Interviewer: What is the target, and where does the binder sit?

Designer: It is a HEAT repeat domain-containing protein from Bacillales. The binder, a nanobody, faces a site made of helices and a few loop residues. All structures and changes in binding here are predictions, not measurements.

Interviewer: The target sequence is: MLKETLIDLLDRDEPDYKAAADMGPQIFPYLLDITKNGGERLAPRAVYTASLIQSDKVTDVLNVLKEGASSSIPEVRVATAAAFNNQQHLGDSNSDTLKFLLNDNDMGVRKMALTSISKDEFHANDSVRSEVKKLTTTENNELRIFATEVYNKIKH

The starting nanobody is: QVQLVESGGGMVQPGGSLRLSCAASGFIFQFHDVSWVRRAPGKGPEWVSTIRAIGGSTSYADSVKGRFTISRDNAKNTLYLQMNSLKPEDTALYYCARIKWTEKGTNFDHWGQGTQVTVSS

The predicted pose of the binder on its target:
Amino acid sequence: MLKETLIDLLDRDEPDYKAAADMGPQIFPYLLDITKNGGERLAPRAVYTASLIQSDKVTDVLNVLKEGASSSIPEVRVATAAAFNNQQHLGDSNSDTLKFLLNDNDMGVRKMALTSISKDEFHANDSVRSEVKKLTTTENNELRIFATEVYNKIKH
Amino acid sequence: QVQLVESGGGMVQPGGSLRLSCAASGFIFQFHDVSWVRRAPGKGPEWVSTIRAIGGSTSYADSVKGRFTISRDNAKNTLYLQMNSLKPEDTALYYCARIKWTEKGTNFDHWGQGTQVTVSS
């Protein structure tokens, strides 16, 4: 079964993300289900796999990202923030999710959202730029320094 | 479940080179900043180098700048430290450590067992 093959690739000490992503866009329904129900071990891996799949249908990836961003599990939300690193064109079409992650209560999630925005290929819109600008005055020194670095790259 | 396993240490003469490796498992390696930290005999831990998540920027302690190079292979879940122009002062147990960002700053939340580097004539 296709789902069982996917789970076998992900449920390892060293998951085979390339092989999982190479299964192609037809696995997005399984990735969405695992994102919802896979717990700390499998759900982050499903989100990461979704971010690696080449697909003409951006809505499939966006659905996994929306689900991942609302997860109660910080590791799933980190994987969701990281997905924008692999799907740079989603920044315009998914600004609300990215802004939500930039303001997450977990520092690792916020840091990873900034990391994805910092990539040279990332195209921030005005909404994302404004949100990163707010972080340049946050009281946490490390986050403020990193946000300032990122804002200077994207303010143009 | 999180594991970091260092290897590649050994004995080398001053001026020599070694390449350390750290095999990571039990977490999505590329999502984490990772560091090399060393402990010389009779001393506390000394930060050596950090590489940011995904393959981002690198930083080094002044004592190793220009001689050591940190790198990562995210596909292989492996962190590396290329050590050139080794000095007796580099003799230490070298640890791979995972960084956690917290509201109060960063700390190391997981460590390996270390690999010994001994530089002597």

How does the first trial, Q30V/T102M, fare?

Designer: It ranks below the start, which remains the working design. Binder Q30, in the CDR1 loop, hydrogen-bonds to target Y48, something valine's side chain cannot do. T102, in CDR3, only grazes target M107 and N140. The variant has no reliable pose, so blaming that bond is only an inference.

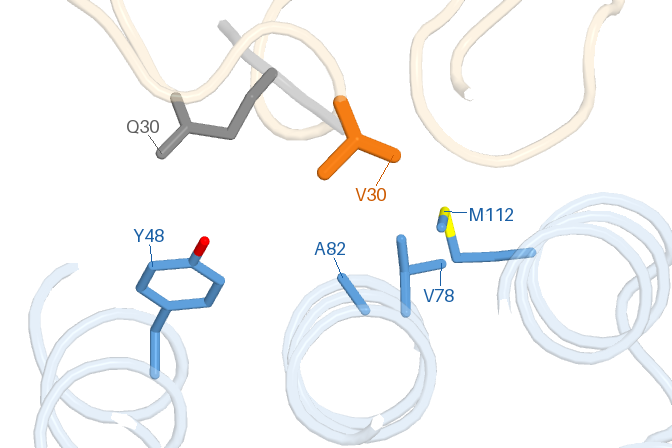
Q30V near target Y48 and A82, with the old side chain gray, the new one orange and target residues blue. Each close-up shows one of several predicted models, with close polar atoms joined by dashes; only those that persist from model to model count as bonds in the text.

Interviewer: What about F31L/E103T?

Designer: That ranks far higher and becomes the working design. The smaller leucine keeps phenylalanine's contacts with target Y48, A79 and M112, giving up V78 and A82. Threonine loses glutamate's backbone hydrogen bond to target N140, but binder G105 gains one. Leucine may fit this hydrophobic patch more comfortably, though neither mutation is tested alone.

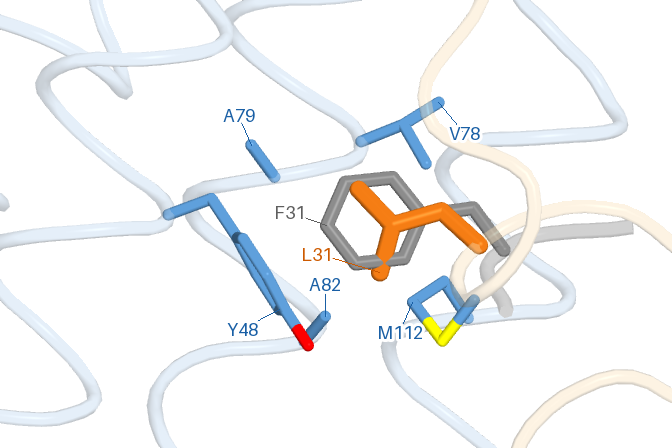
F31L beside target Y48, A79 and M112.

Interviewer: And I54L/T102I?

Designer: It scores far below the working design. Binder I54, in CDR2, rests against target N85, M112 and T115, and T102 has a backbone hydrogen bond to target N140. The variant cannot be placed with confidence, so its contacts offer no explanation.

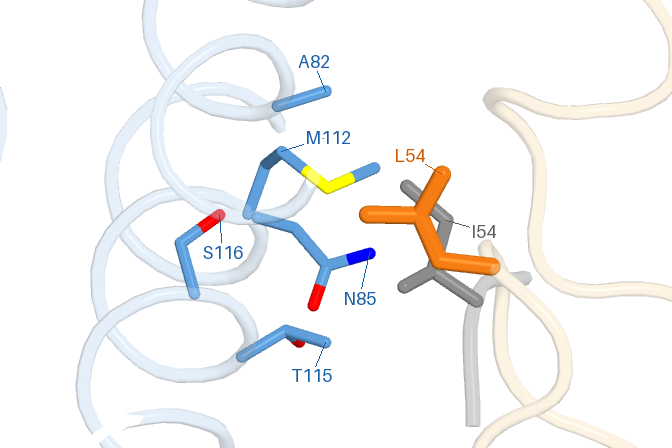
I54L near target N85, M112 and T115.

Interviewer: What happens with W101Y/T102Y/T103K/G105N?

Designer: By the model, it is far less likely to bind. Binder W101 lies against target M107, G108, K111, E142 and L143, while the other three residues bond to or brush target N140. No dependable pose emerges afterward. Shrinking the ring or losing glycine's flexibility could each unsettle CDR3.

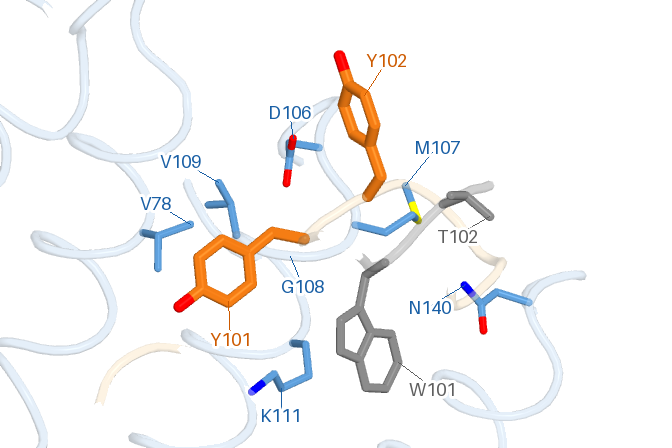
W101Y/T102Y near target M107, K111 and N140.

Interviewer: How about G26D/W101F?

Designer: It ranks far worse, again with an uncertain pose. Phenylalanine offers less surface than tryptophan, and aspartate puts a negative charge where glycine skims the target's acidic D13. Either could be responsible.

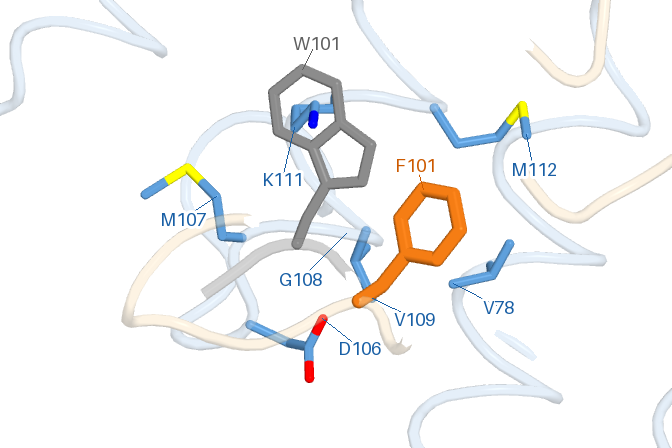
W101F near target M107, G108 and K111.

Interviewer: Where does L31I/T103E rank?

Designer: Higher, and both mutations carry forward. Isoleucine retains target Y48 and A79, trading M112 for V78 and A82. The restored glutamate replaces threonine's faint contacts with a salt bridge to target R110 and a backbone hydrogen bond to N140. That charge pairing, absent from the start despite the same glutamate, plausibly helps.

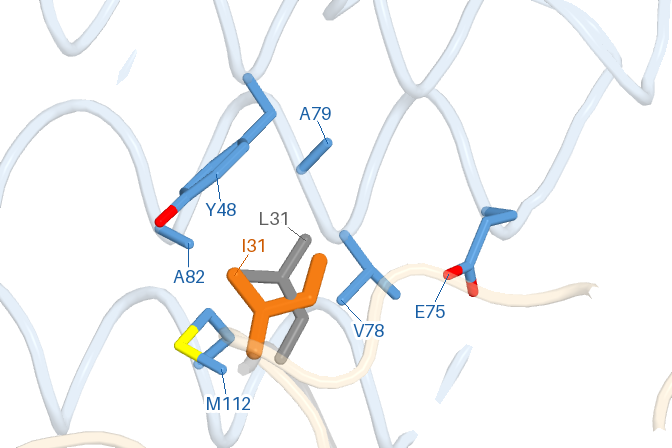
L31I among target Y48, V78, A79 and A82.

Interviewer: What does Q30Y/I31N do?

Designer: The pair ranks far lower. Tyrosine keeps glutamine's contact with target Y48, loses Y17 and adds hydrogen bonds to N85 and N86. Asparagine, however, hardly reaches the patch isoleucine covers. A polar amide probably suits that greasy surface poorly, and the new bonds do not rescue the design.

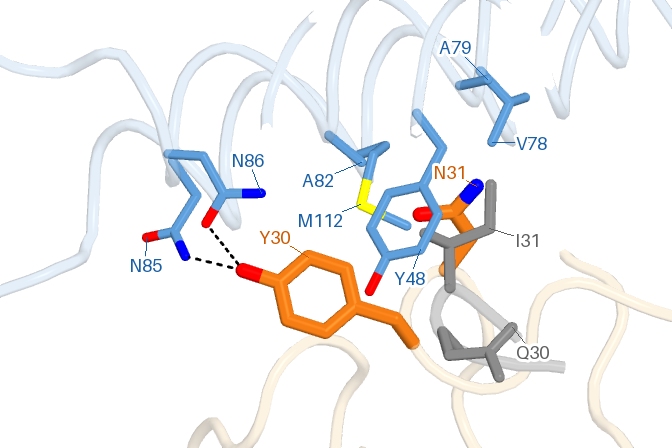
Q30Y/I31N near target Y48, A82, N85 and N86.

Interviewer: And I28L/I54Y?

Designer: It also ranks far worse. At binder position 28, leucine keeps target P44 and Y48 but exchanges R45 for Y17. At 54, tyrosine hydrogen-bonds to the backbone of target A82 and leaves T115. Isoleucine's shape may matter at either position, but these contacts do not clearly explain so large a drop.

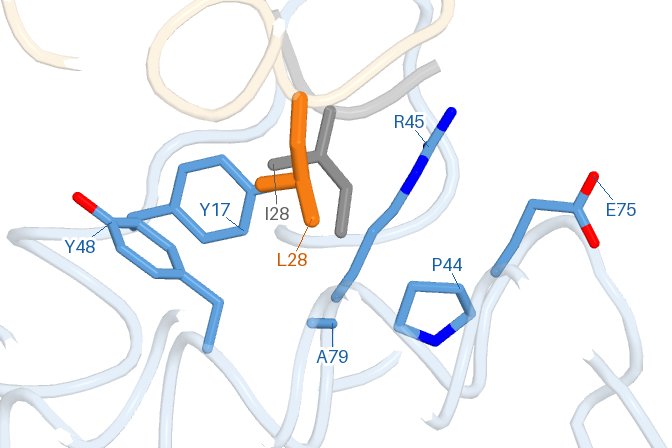
I28L beside target Y17, P44, R45 and Y48.

Interviewer: What comes of G26Y/Q30P/I31L/G55D?

Designer: This scores above the working design and replaces it. Tyrosine leans on target D13, which glycine only skims. Proline keeps target Y48 but not Y17, and leucine holds Y48 and A79 while releasing V78 and A82. Aspartate lightly touches target T115, S118 and K119, where glycine has no steady partner. Binder R52 and W101 also regain target F146. Broader coverage may help, but no single mutation can take the credit.

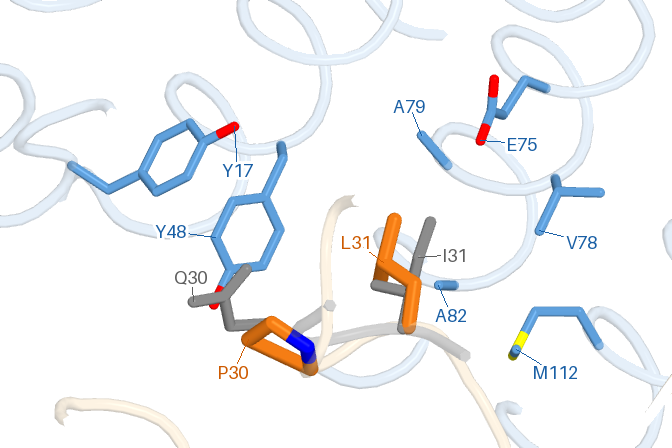
Q30P/I31L near target Y17, Y48 and A79.

Interviewer: How does I28M/D55L/W101L/T106W compare?

Designer: It ranks far lower. Methionine adds target E75 and L55 settles against target T115, but L101 loses target F146. W106 still touches target E142, without threonine's hydrogen bonds. Binder Y26, P30 and R52 also lose their packing, so the losses seem to outweigh the gains.

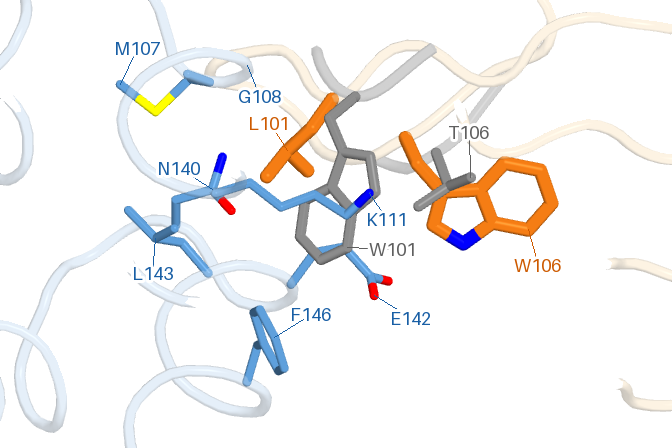
W101L/T106W near target M107, E142 and F146.

Interviewer: What about D33E/I54E?

Designer: That ranks worse. Binder position 33 keeps its salt bridge to target K111 with either acid. E54 retains target T115 and makes a backbone hydrogen bond to K119, but abandons A82, N85 and M112. A charged group probably substitutes poorly for isoleucine's nonpolar packing.

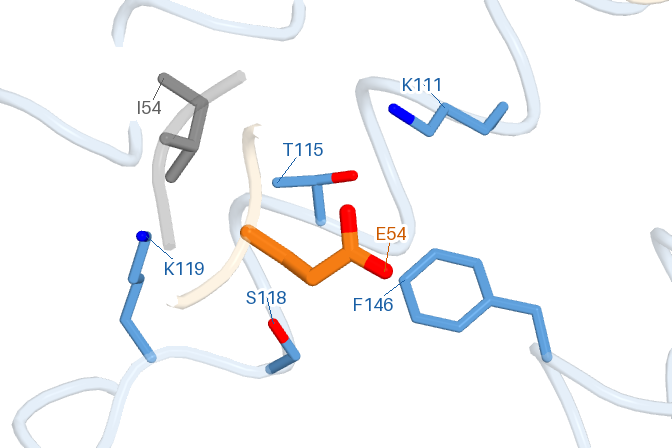
I54E beside target T115, S118 and K119.

Interviewer: And W101Q/E103Y?

Designer: The model finds it far less likely to bind. Glutamine merely brushes target G108, in place of tryptophan's broad contact. Tyrosine meets target M107 but loses the links to R110 and N140. The nanobody shifts, and its bonds to target K111 and E142 vanish, suggesting that the original pair helps position it.

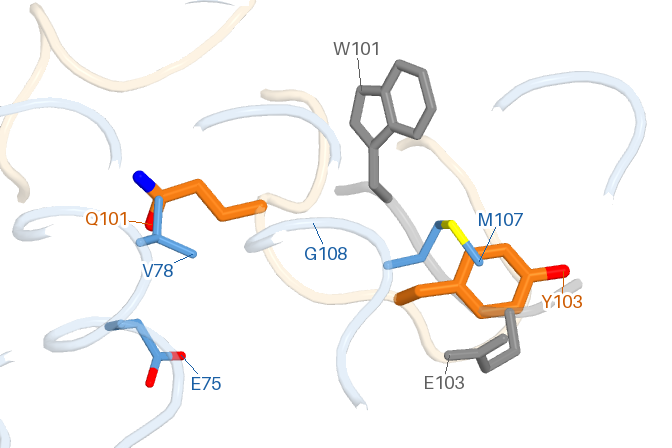
W101Q/E103Y near target M107 and G108.

Interviewer: How does P30K/L31N/R52D/E103R do?

Designer: It scores far below the working design, with no trustworthy pose. The nonpolar residues against target Y48 turn polar, the arginine on target F146 becomes a short acid, and the partner of target R110 turns positive. Lost packing and charge repulsion are both plausible causes.

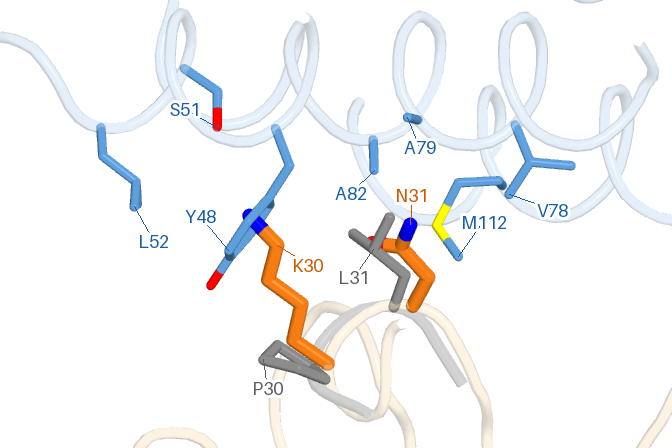
P30K/L31N near target Y48 and A79.

Interviewer: What happens with D33Q/E103N?

Designer: It ranks far worse. Swapping acids for neutral amides removes the salt bridges to target K111 and R110, although the backbone bond to N140 survives. Binder W101 also loses target F146. Charge appears important, though this trial cannot separate the two bridges.

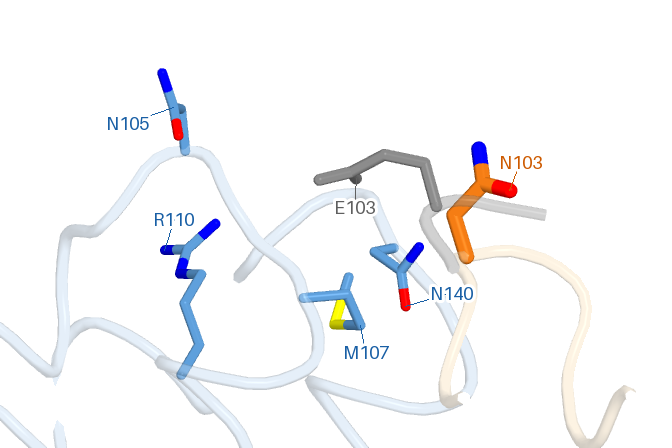
E103N beside target R110 and N140.

Interviewer: And Y26G/P30Q/I54L/D55G?

Designer: It ranks lower, so the working design stands. The glycines give up most contact with target D13 and the light touches around S118. Glutamine still meets target Y48, and leucine keeps isoleucine's partners except target K119. Elsewhere, binder W101 loses target F146 and binder E103 loses its salt bridge, so the cost may be partly indirect.

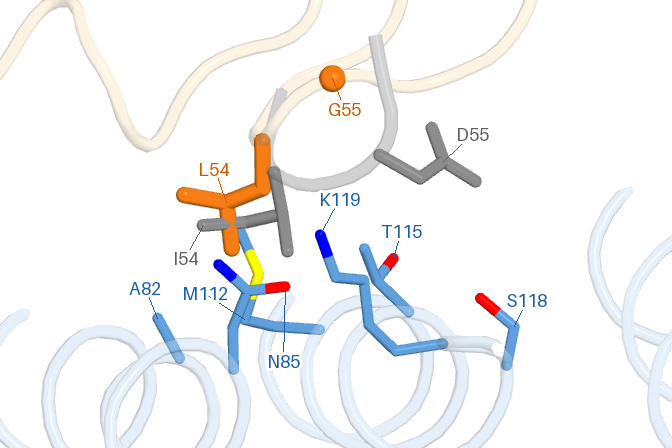
I54L/D55G near target M112, T115 and K119.

Interviewer: Which design ranks best overall?

Designer: The one from the ninth trial, which ranks far above the start and has a confidently predicted interface. Its net mutations are G26Y/Q30P/F31L/G55D.

Its sequence is: QVQLVESGGGMVQPGGSLRLSCAASYFIFPLHDVSWVRRAPGKGPEWVSTIRAIDGSTSYADSVKGRFTISRDNAKNTLYLQMNSLKPEDTALYYCARIKWTEKGTNFDHWGQGTQVTVSS

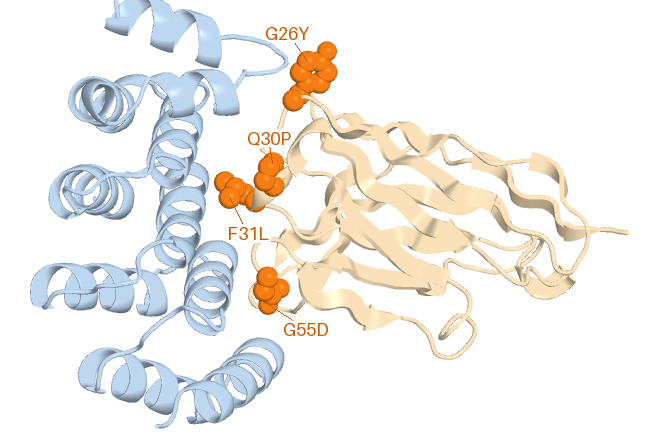
The final complex, with the target pale blue, the binder pale orange and side chains that differ from the start as orange spheres.

Interviewer: What does this target want from a binder?

Designer: The predictions favor compact nonpolar side chains around target Y48: binder I28, P30, and leucine or isoleucine at 31. They favor isoleucine at 54 against target M112 and T115, and tryptophan at 101 across target M107, K111, E142 and F146. Around that core, acids at binder positions 33 and 103 pair with target K111 and R110, and binder T106 hydrogen-bonds to target E142.

Variants that make 31 polar, replace I54 or W101, or neutralize both acids all rank lower, so the predictions advise against those changes. Because every trial combines mutations, each preference remains an inference.